Mutating a minibinder against RecX

The target is the regulatory protein RecX from Micrococcales, possibly a single domain of it.

Target sequence: MAGAELTEHAREAILRTLTAAPKSRRQLMDAMTRKGYPSEVLEPILDRFEEVGLVDDAEYAGMIVRTRHGERGLSRRAIAQELRRKGIDDETATGALDQVDDDDEHDAARELVQRRLARTTGLDREVRTRRVVGMLARKGYSPGLALTLVREELAREGEEADDEPYGGFDDL

Starting binder: MRRRVTREDVKARIREIYGRDIGIPEEQFEELVDQIVEAIEEDDYYRLKILLKYLRFLVEEARRR

All structures and changes in binding described here are computed predictions, and none has been confirmed by measurement.

If the starting binder carried E60R+E61Q, would its binding to the target get stronger?

Prediction: No, it would weaken. E61, on the binder's third helix, forms a salt bridge with target R48, whereas neutral Q61 only grazes target R11. Position 60 brushes target V52 either way. Losing negative charge near the target's arginines probably hurts, and the starting design remains the current lead.

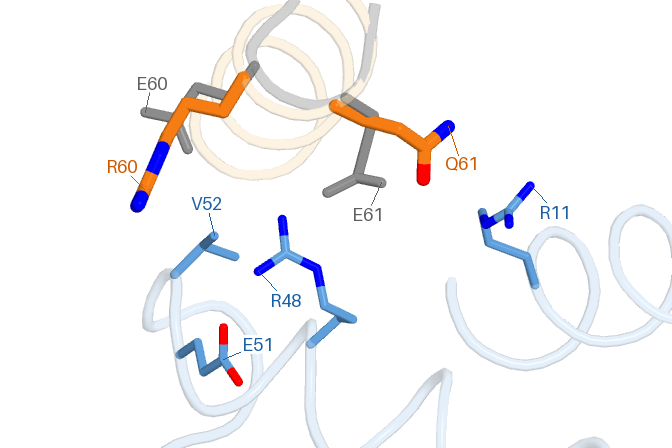
E60R+E61Q near target R11, R48 and V52, with old side chains gray, new ones orange and target residues blue. Each close-up shows one of several predicted models, with close polar atoms joined by dashes; the discussion ignores those that don't recur across predictions.

Does the binder attach better after R47A+F57I?

Prediction: No, it attaches far less well. A47 hardly reaches target T19, which R47 lay against. I57 keeps F57's contacts with target F49 and V52 but trades R11 for L54, and the salt bridge to target R48 passes from binder E61 to E60. Either smaller side chain may fit less snugly.

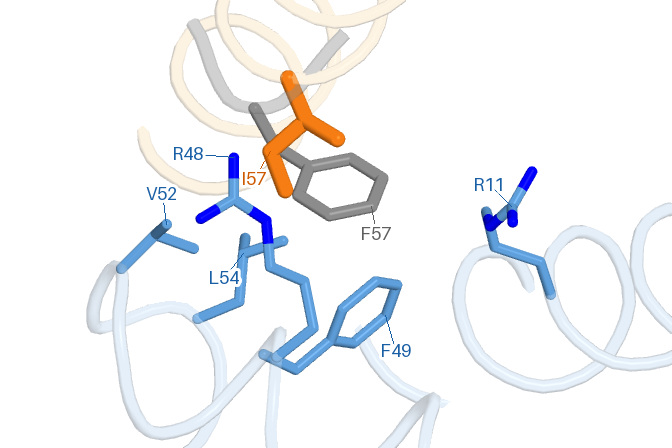
F57I with target R11, R48, F49, V52 and L54.

Quick question: does L51V+K53R make the binder bind better?

Prediction: No, it binds worse. R53 keeps the lysine's hydrogen bond to the backbone of target G53 and adds a salt bridge with target E59. However, the shorter V51 loses target T19, and binder I50 comes away from target L18 and T19. The lost packing seems to outweigh the new charge pair.

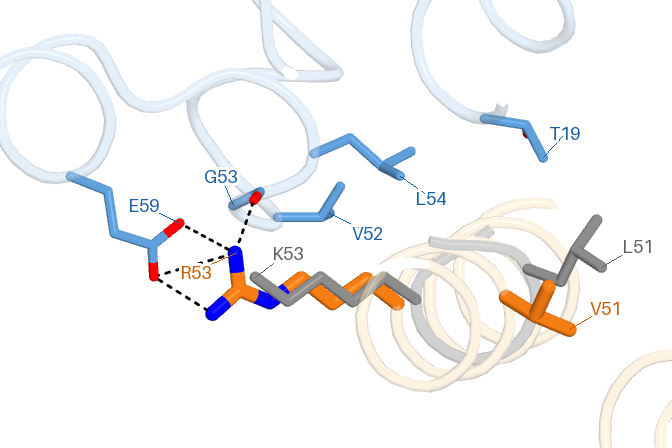
L51V+K53R with target T19, G53, L54 and E59.

With Y46H+K53I+R64A, would binding get stronger?

Prediction: No, it would stay about the same, so the current lead is kept. H46 still hydrogen-bonds to the backbone of target L18 and touches A21 and P22, but loses the tyrosine's bond to A21 and its packing against L18 and T19. I53 swaps the bond to target G53 for packing along V52, G53 and L54, while A64 removes a positive charge near target R48. Gains and losses may cancel.

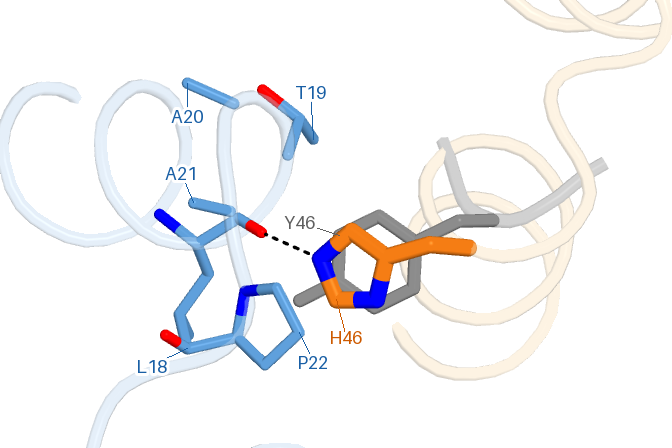
Y46H beside target L18, T19, A21 and P22.

After K49R+L51Y+E61H, does the binder attach better than before?

Prediction: No, it attaches much less well. Binder positions 49 and 61 lose their salt bridges to target E59 and R48, respectively, while the bulkier Y51 still meets target T19. The missing charge pairs are a likely cause, though the tyrosine could contribute.

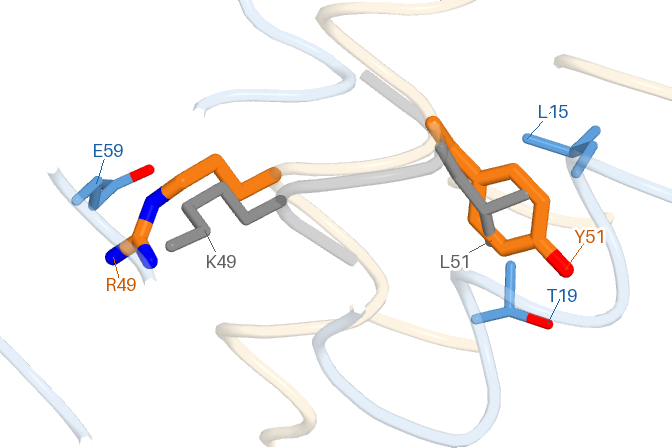
K49R+L51Y with target L15, T19 and E59.

Does L51H+K53W improve binding?

Prediction: No, binding is far worse, and the variant cannot be placed reliably on the target. A polar ring replaces the leucine against target T19, and a very large ring replaces the lysine beside target G53 and L54. Either might be hard to accommodate.

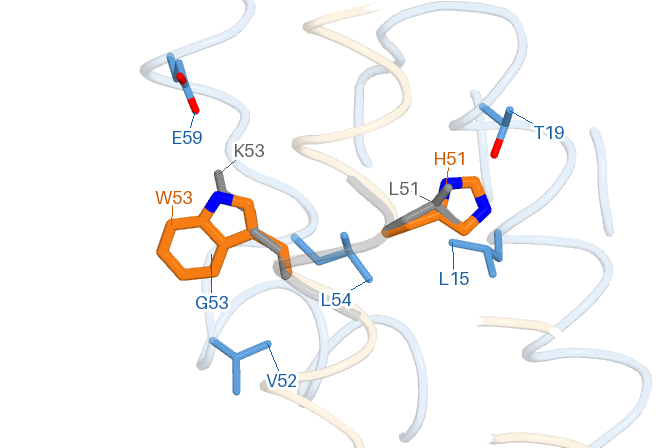
L51H+K53W with target T19, G53 and L54.

If the binder carried K49M+K53Q, would it bind more strongly?

Prediction: No, it would weaken. Q53 preserves the lysine's hydrogen bond to target G53 and its contact with L54. Uncharged M49 cannot pair with target E59, making that lost salt bridge the likelier explanation.

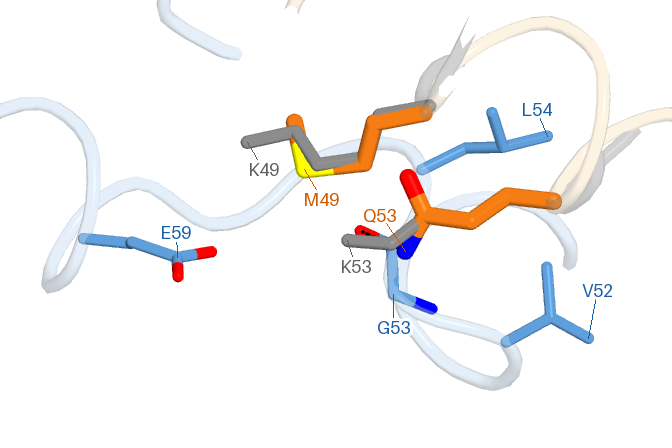
K49M+K53Q with target G53, L54 and E59.

Does the binder attach better once it has I50M+Y54N?

Prediction: No, it attaches far less well, with no dependable bound structure. In the current lead, I50 rests against target L18, T19 and L54, and Y54 covers target R11, L15, F49 and L54. Small, polar asparagine probably cannot replace the ring on this mostly hydrophobic patch.

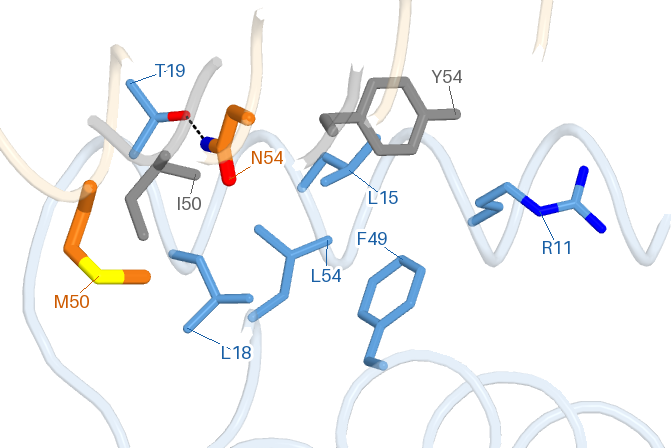
I50M+Y54N with target L15, L18, T19, F49 and L54.

Quick question: does R47M+I50M help the binder bind?

Prediction: No, it binds much worse, and its position on the target becomes uncertain. Both original residues touch target T19. The mutations remove a charge at 47 and a branched side chain at 50, but there are no reliable new contacts to show which matters.

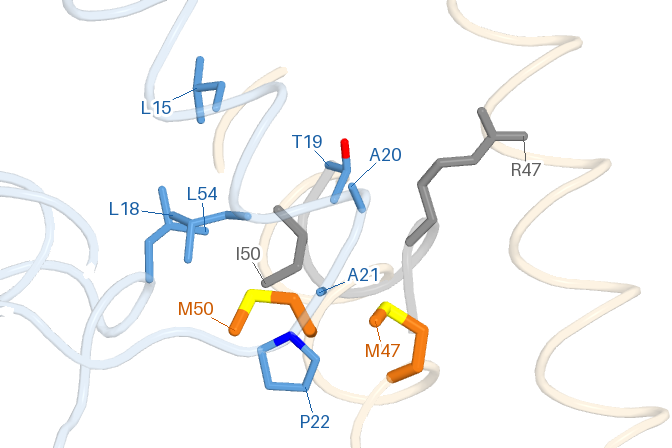
R47M+I50M with target L18, T19 and L54.

Would Y46V+K53V+R64Q strengthen binding?

Prediction: No, it would weaken greatly, leaving no trustworthy model of the complex. Valine cannot make the side-chain hydrogen bonds that Y46 offers target L18 and A21, or that K53 offers target G53, and it suits helices relatively poorly. Those drawbacks may outweigh any relief from removing R64's charge near target R48.

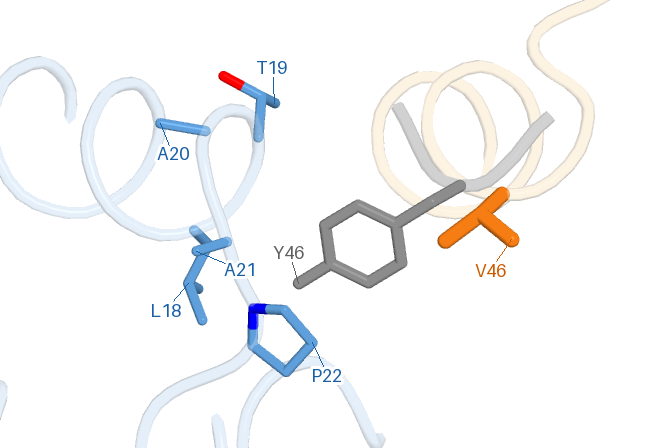
Y46V beside target L18, T19, A21 and P22.

After L51I+F57H+E61P, does the binder attach better?

Prediction: No, it attaches far less well. I51 only skims target T19. H57 hydrogen-bonds to target R48 and keeps V52, but gives up the phenylalanine's contacts with R11 and F49. P61 loses the salt bridge to target R48 and may distort the binder's helix.

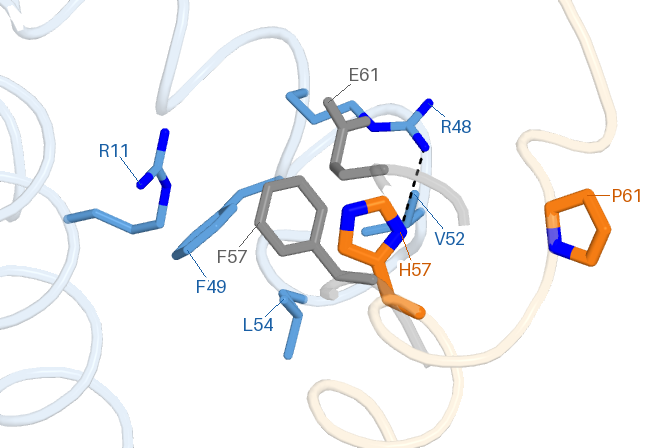
F57H+E61P with target R11, R48, F49 and V52.

Does K53M+Y54K make the binder bind better?

Prediction: No, it binds much worse. M53 stays against the target but loses the hydrogen bond to G53. Of the target residues Y54 covered, K54 retains only L15, and binder Y46 also loses part of its hold on target L18, T19 and A21. A charged chain seems a poor substitute for the aromatic ring.

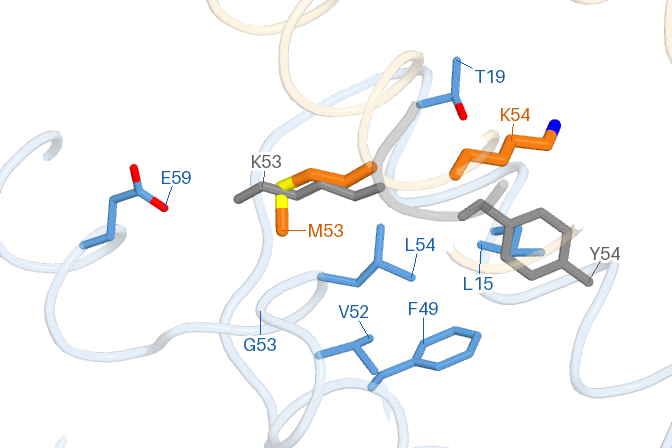
K53M+Y54K with target L15, F49, G53 and L54.

If the binder carried Y46A+I50E+Y54K, would binding get stronger?

Prediction: No, it would weaken sharply, and no clear binding arrangement emerges. A46 removes the ring beside target L18 through P22, while E50 and K54 put charges where the binder met target L15, L18, F49 and L54. Burying charge on that oily surface is probably costly.

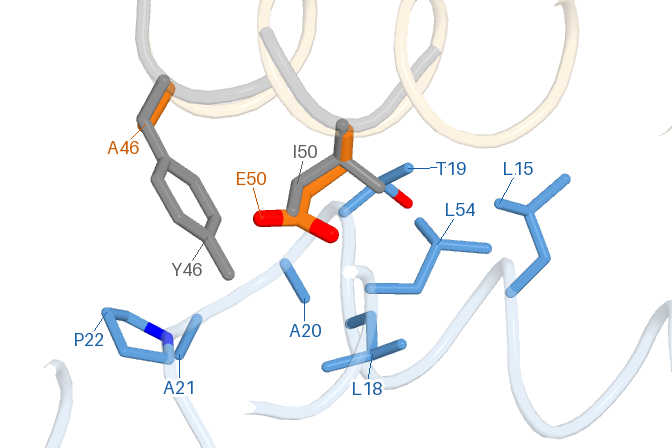
Y46A+I50E, with the variant laid onto the earlier design's pose, near target L18, T19, P22 and L54.

Does the binder attach better with R47I+E60Q+E61R?

Prediction: No, it attaches far less well and cannot be positioned with confidence. I47 changes a contact with target T19, Q60 removes a negative charge near target V52, and R61 reverses the charge that paired with target R48. Repulsion is a plausible contributor.

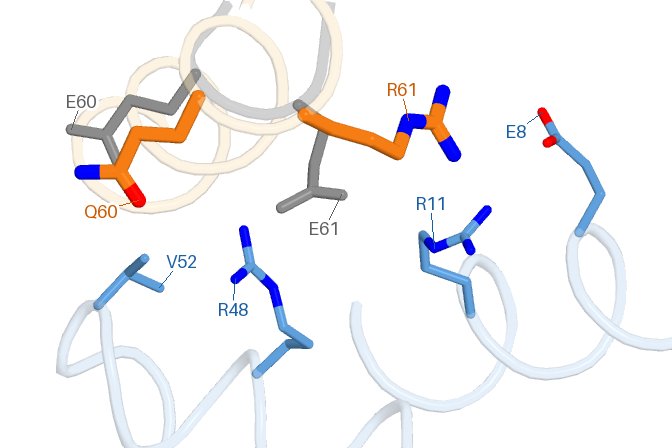
E60Q+E61R with target R11, R48 and V52.

Quick question: does Y46R+Y54R+F57R raise binding?

Prediction: No, binding drops steeply, with no reliable placement. The aromatic rings that covered target P22, L15, F49 and V52 all give way to charged chains. Those at binder positions 54 and 57 may also be repelled by target R11.

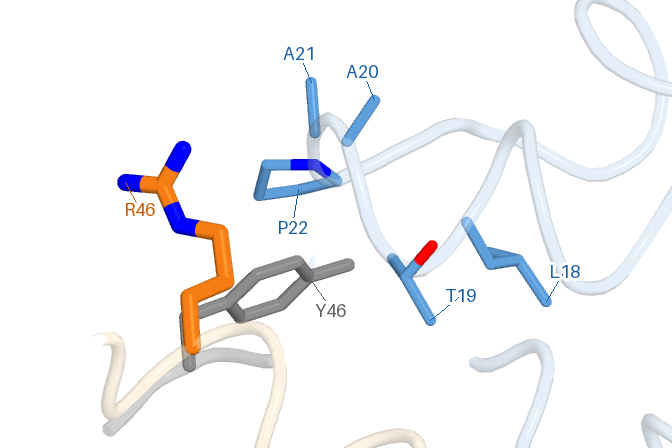
Y46R, with the variant laid onto the earlier design's pose, beside target L18, T19, A21 and P22.

With I50E+E61M, would the binder bind more strongly?

Prediction: No, it would be far weaker, and how it would sit is unclear. E50 brings a charge to the site against target L18 and L54, while M61 removes the one that paired with target R48. Both sites probably receive unsuitable chemistry.

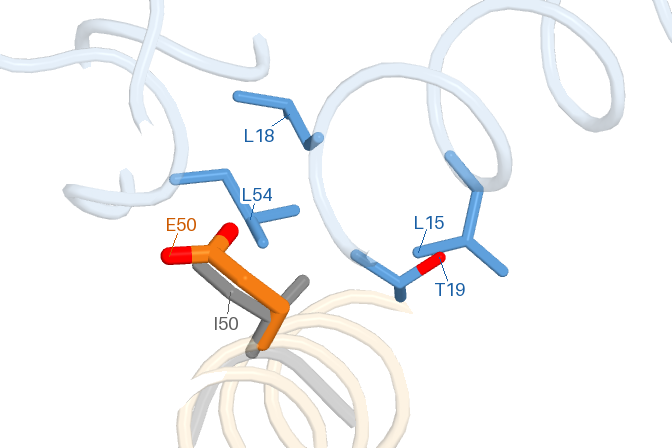
I50E, with the variant laid onto the earlier design's pose, near target L18, T19 and L54.

After M1S+K53L, does the binder attach better than before?

Prediction: Yes, it attaches better, and this variant becomes the current lead. L53 gives up the hydrogen bond to target G53 but stays against L54, a natural partner for a leucine. Binder E60 gains a salt bridge with target R48, while F57 loses target V52. Position 1 makes no lasting target contact before or after, so K53L is the likelier cause, though it is not tested alone.

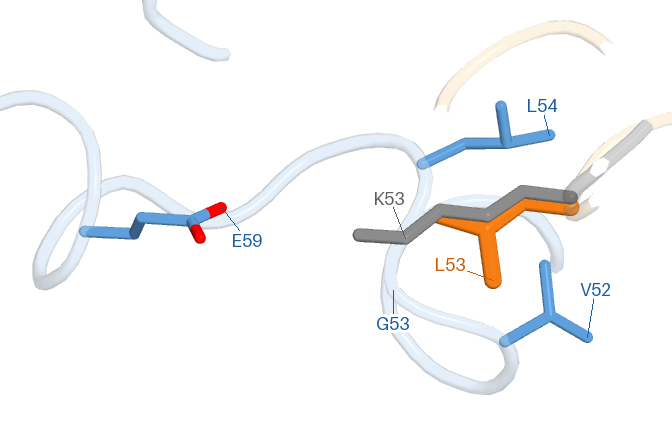
K53L with target V52, G53, L54 and E59.

Does adding E31R+K49R+F57M to the current lead improve binding?

Prediction: Yes, binding goes up, and these mutations are carried forward. On the binder's second helix, E31 had no lasting target contact, whereas R31 forms a salt bridge with target E12. R49 keeps the lysine's bridge to target E59, which it did not do alongside L51Y+E61H. Flexible M57 leaves target R11, keeps F49 and reaches R48 and V52. The new charge pair and the altered packing may both help.

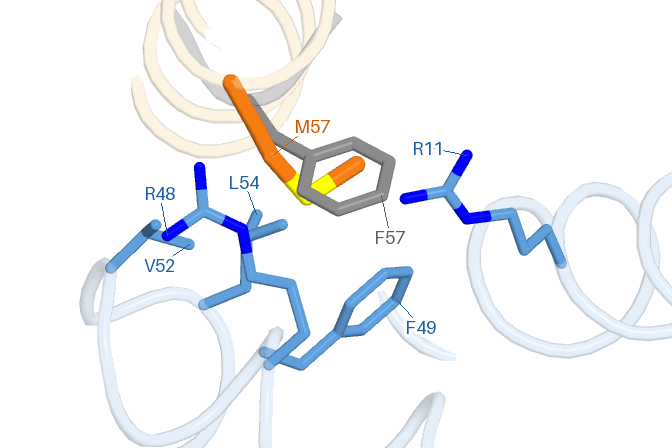
F57M with target R11, R48, F49 and V52.

If the current lead also carried R15Y+Y46H+I50M, would binding get stronger?

Prediction: No, it would stay about the same, and the mutations are not kept. Position 15, on the binder's first helix, stays out of contact. H46 keeps the hydrogen bond to target L18 but loses the one to A21. M50 touches target T19 and L54, as I50 does, and adds L18. Methionine is tolerated here, suggesting that the earlier I50M losses depended on the accompanying mutations or the surrounding sequence.

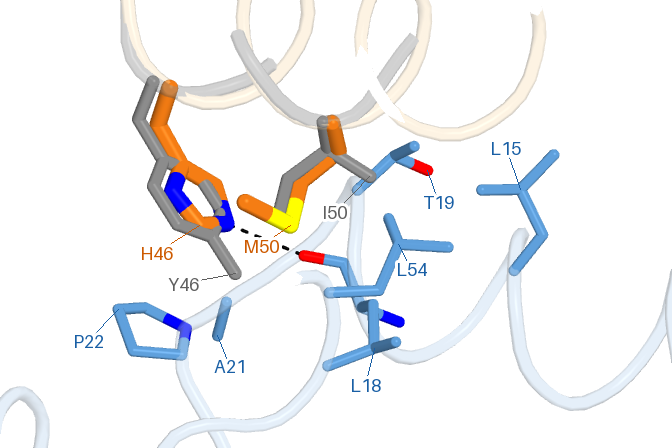
Y46H+I50M with target L18, T19, A21, P22 and L54.

The best design overall carries M1S+E31R+K49R+K53L+F57M. It is predicted to bind better than the starting design, with a confidently modelled interface.

Final binder: SRRRVTREDVKARIREIYGRDIGIPEEQFERLVDQIVEAIEEDDYYRLRILLLYLRMLVEEARRR

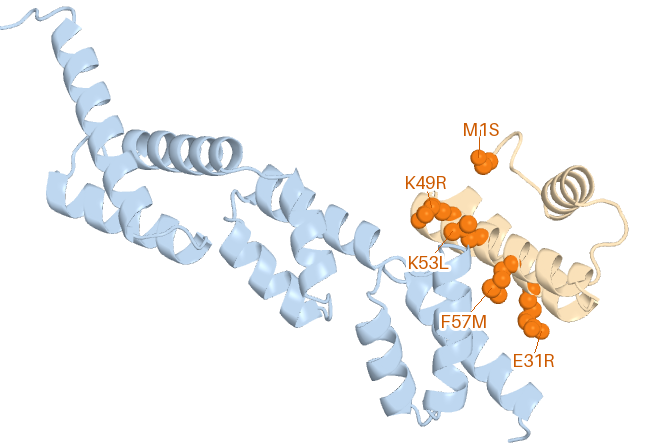
The whole final complex, with the target pale blue, the binder pale orange and side chains that differ from the start as orange spheres.

What does this target want from a binder?

The predictions favor a helix that lays hydrophobic side chains over target L15, T19, F49, V52 and L54. On the binder, that means isoleucine or possibly methionine at 50, leucine at 51 and 53, tyrosine at 54, and methionine or phenylalanine at 57. Position 46 suits a ring that can hydrogen-bond to the target's backbone at L18, either tyrosine or histidine, and R47 is best left against target T19.

Around this patch, the predictions favor complementary charges: binder R31 facing target E12, arginine or lysine at 49 facing target E59, and binder E60 and E61 near target R48, with E61 also reaching R11. They disfavor charged or small polar residues at 50 and 54, small residues at 46, and loss of the negative charge at 61. Every variant combines mutations, so these preferences for individual positions remain inferences.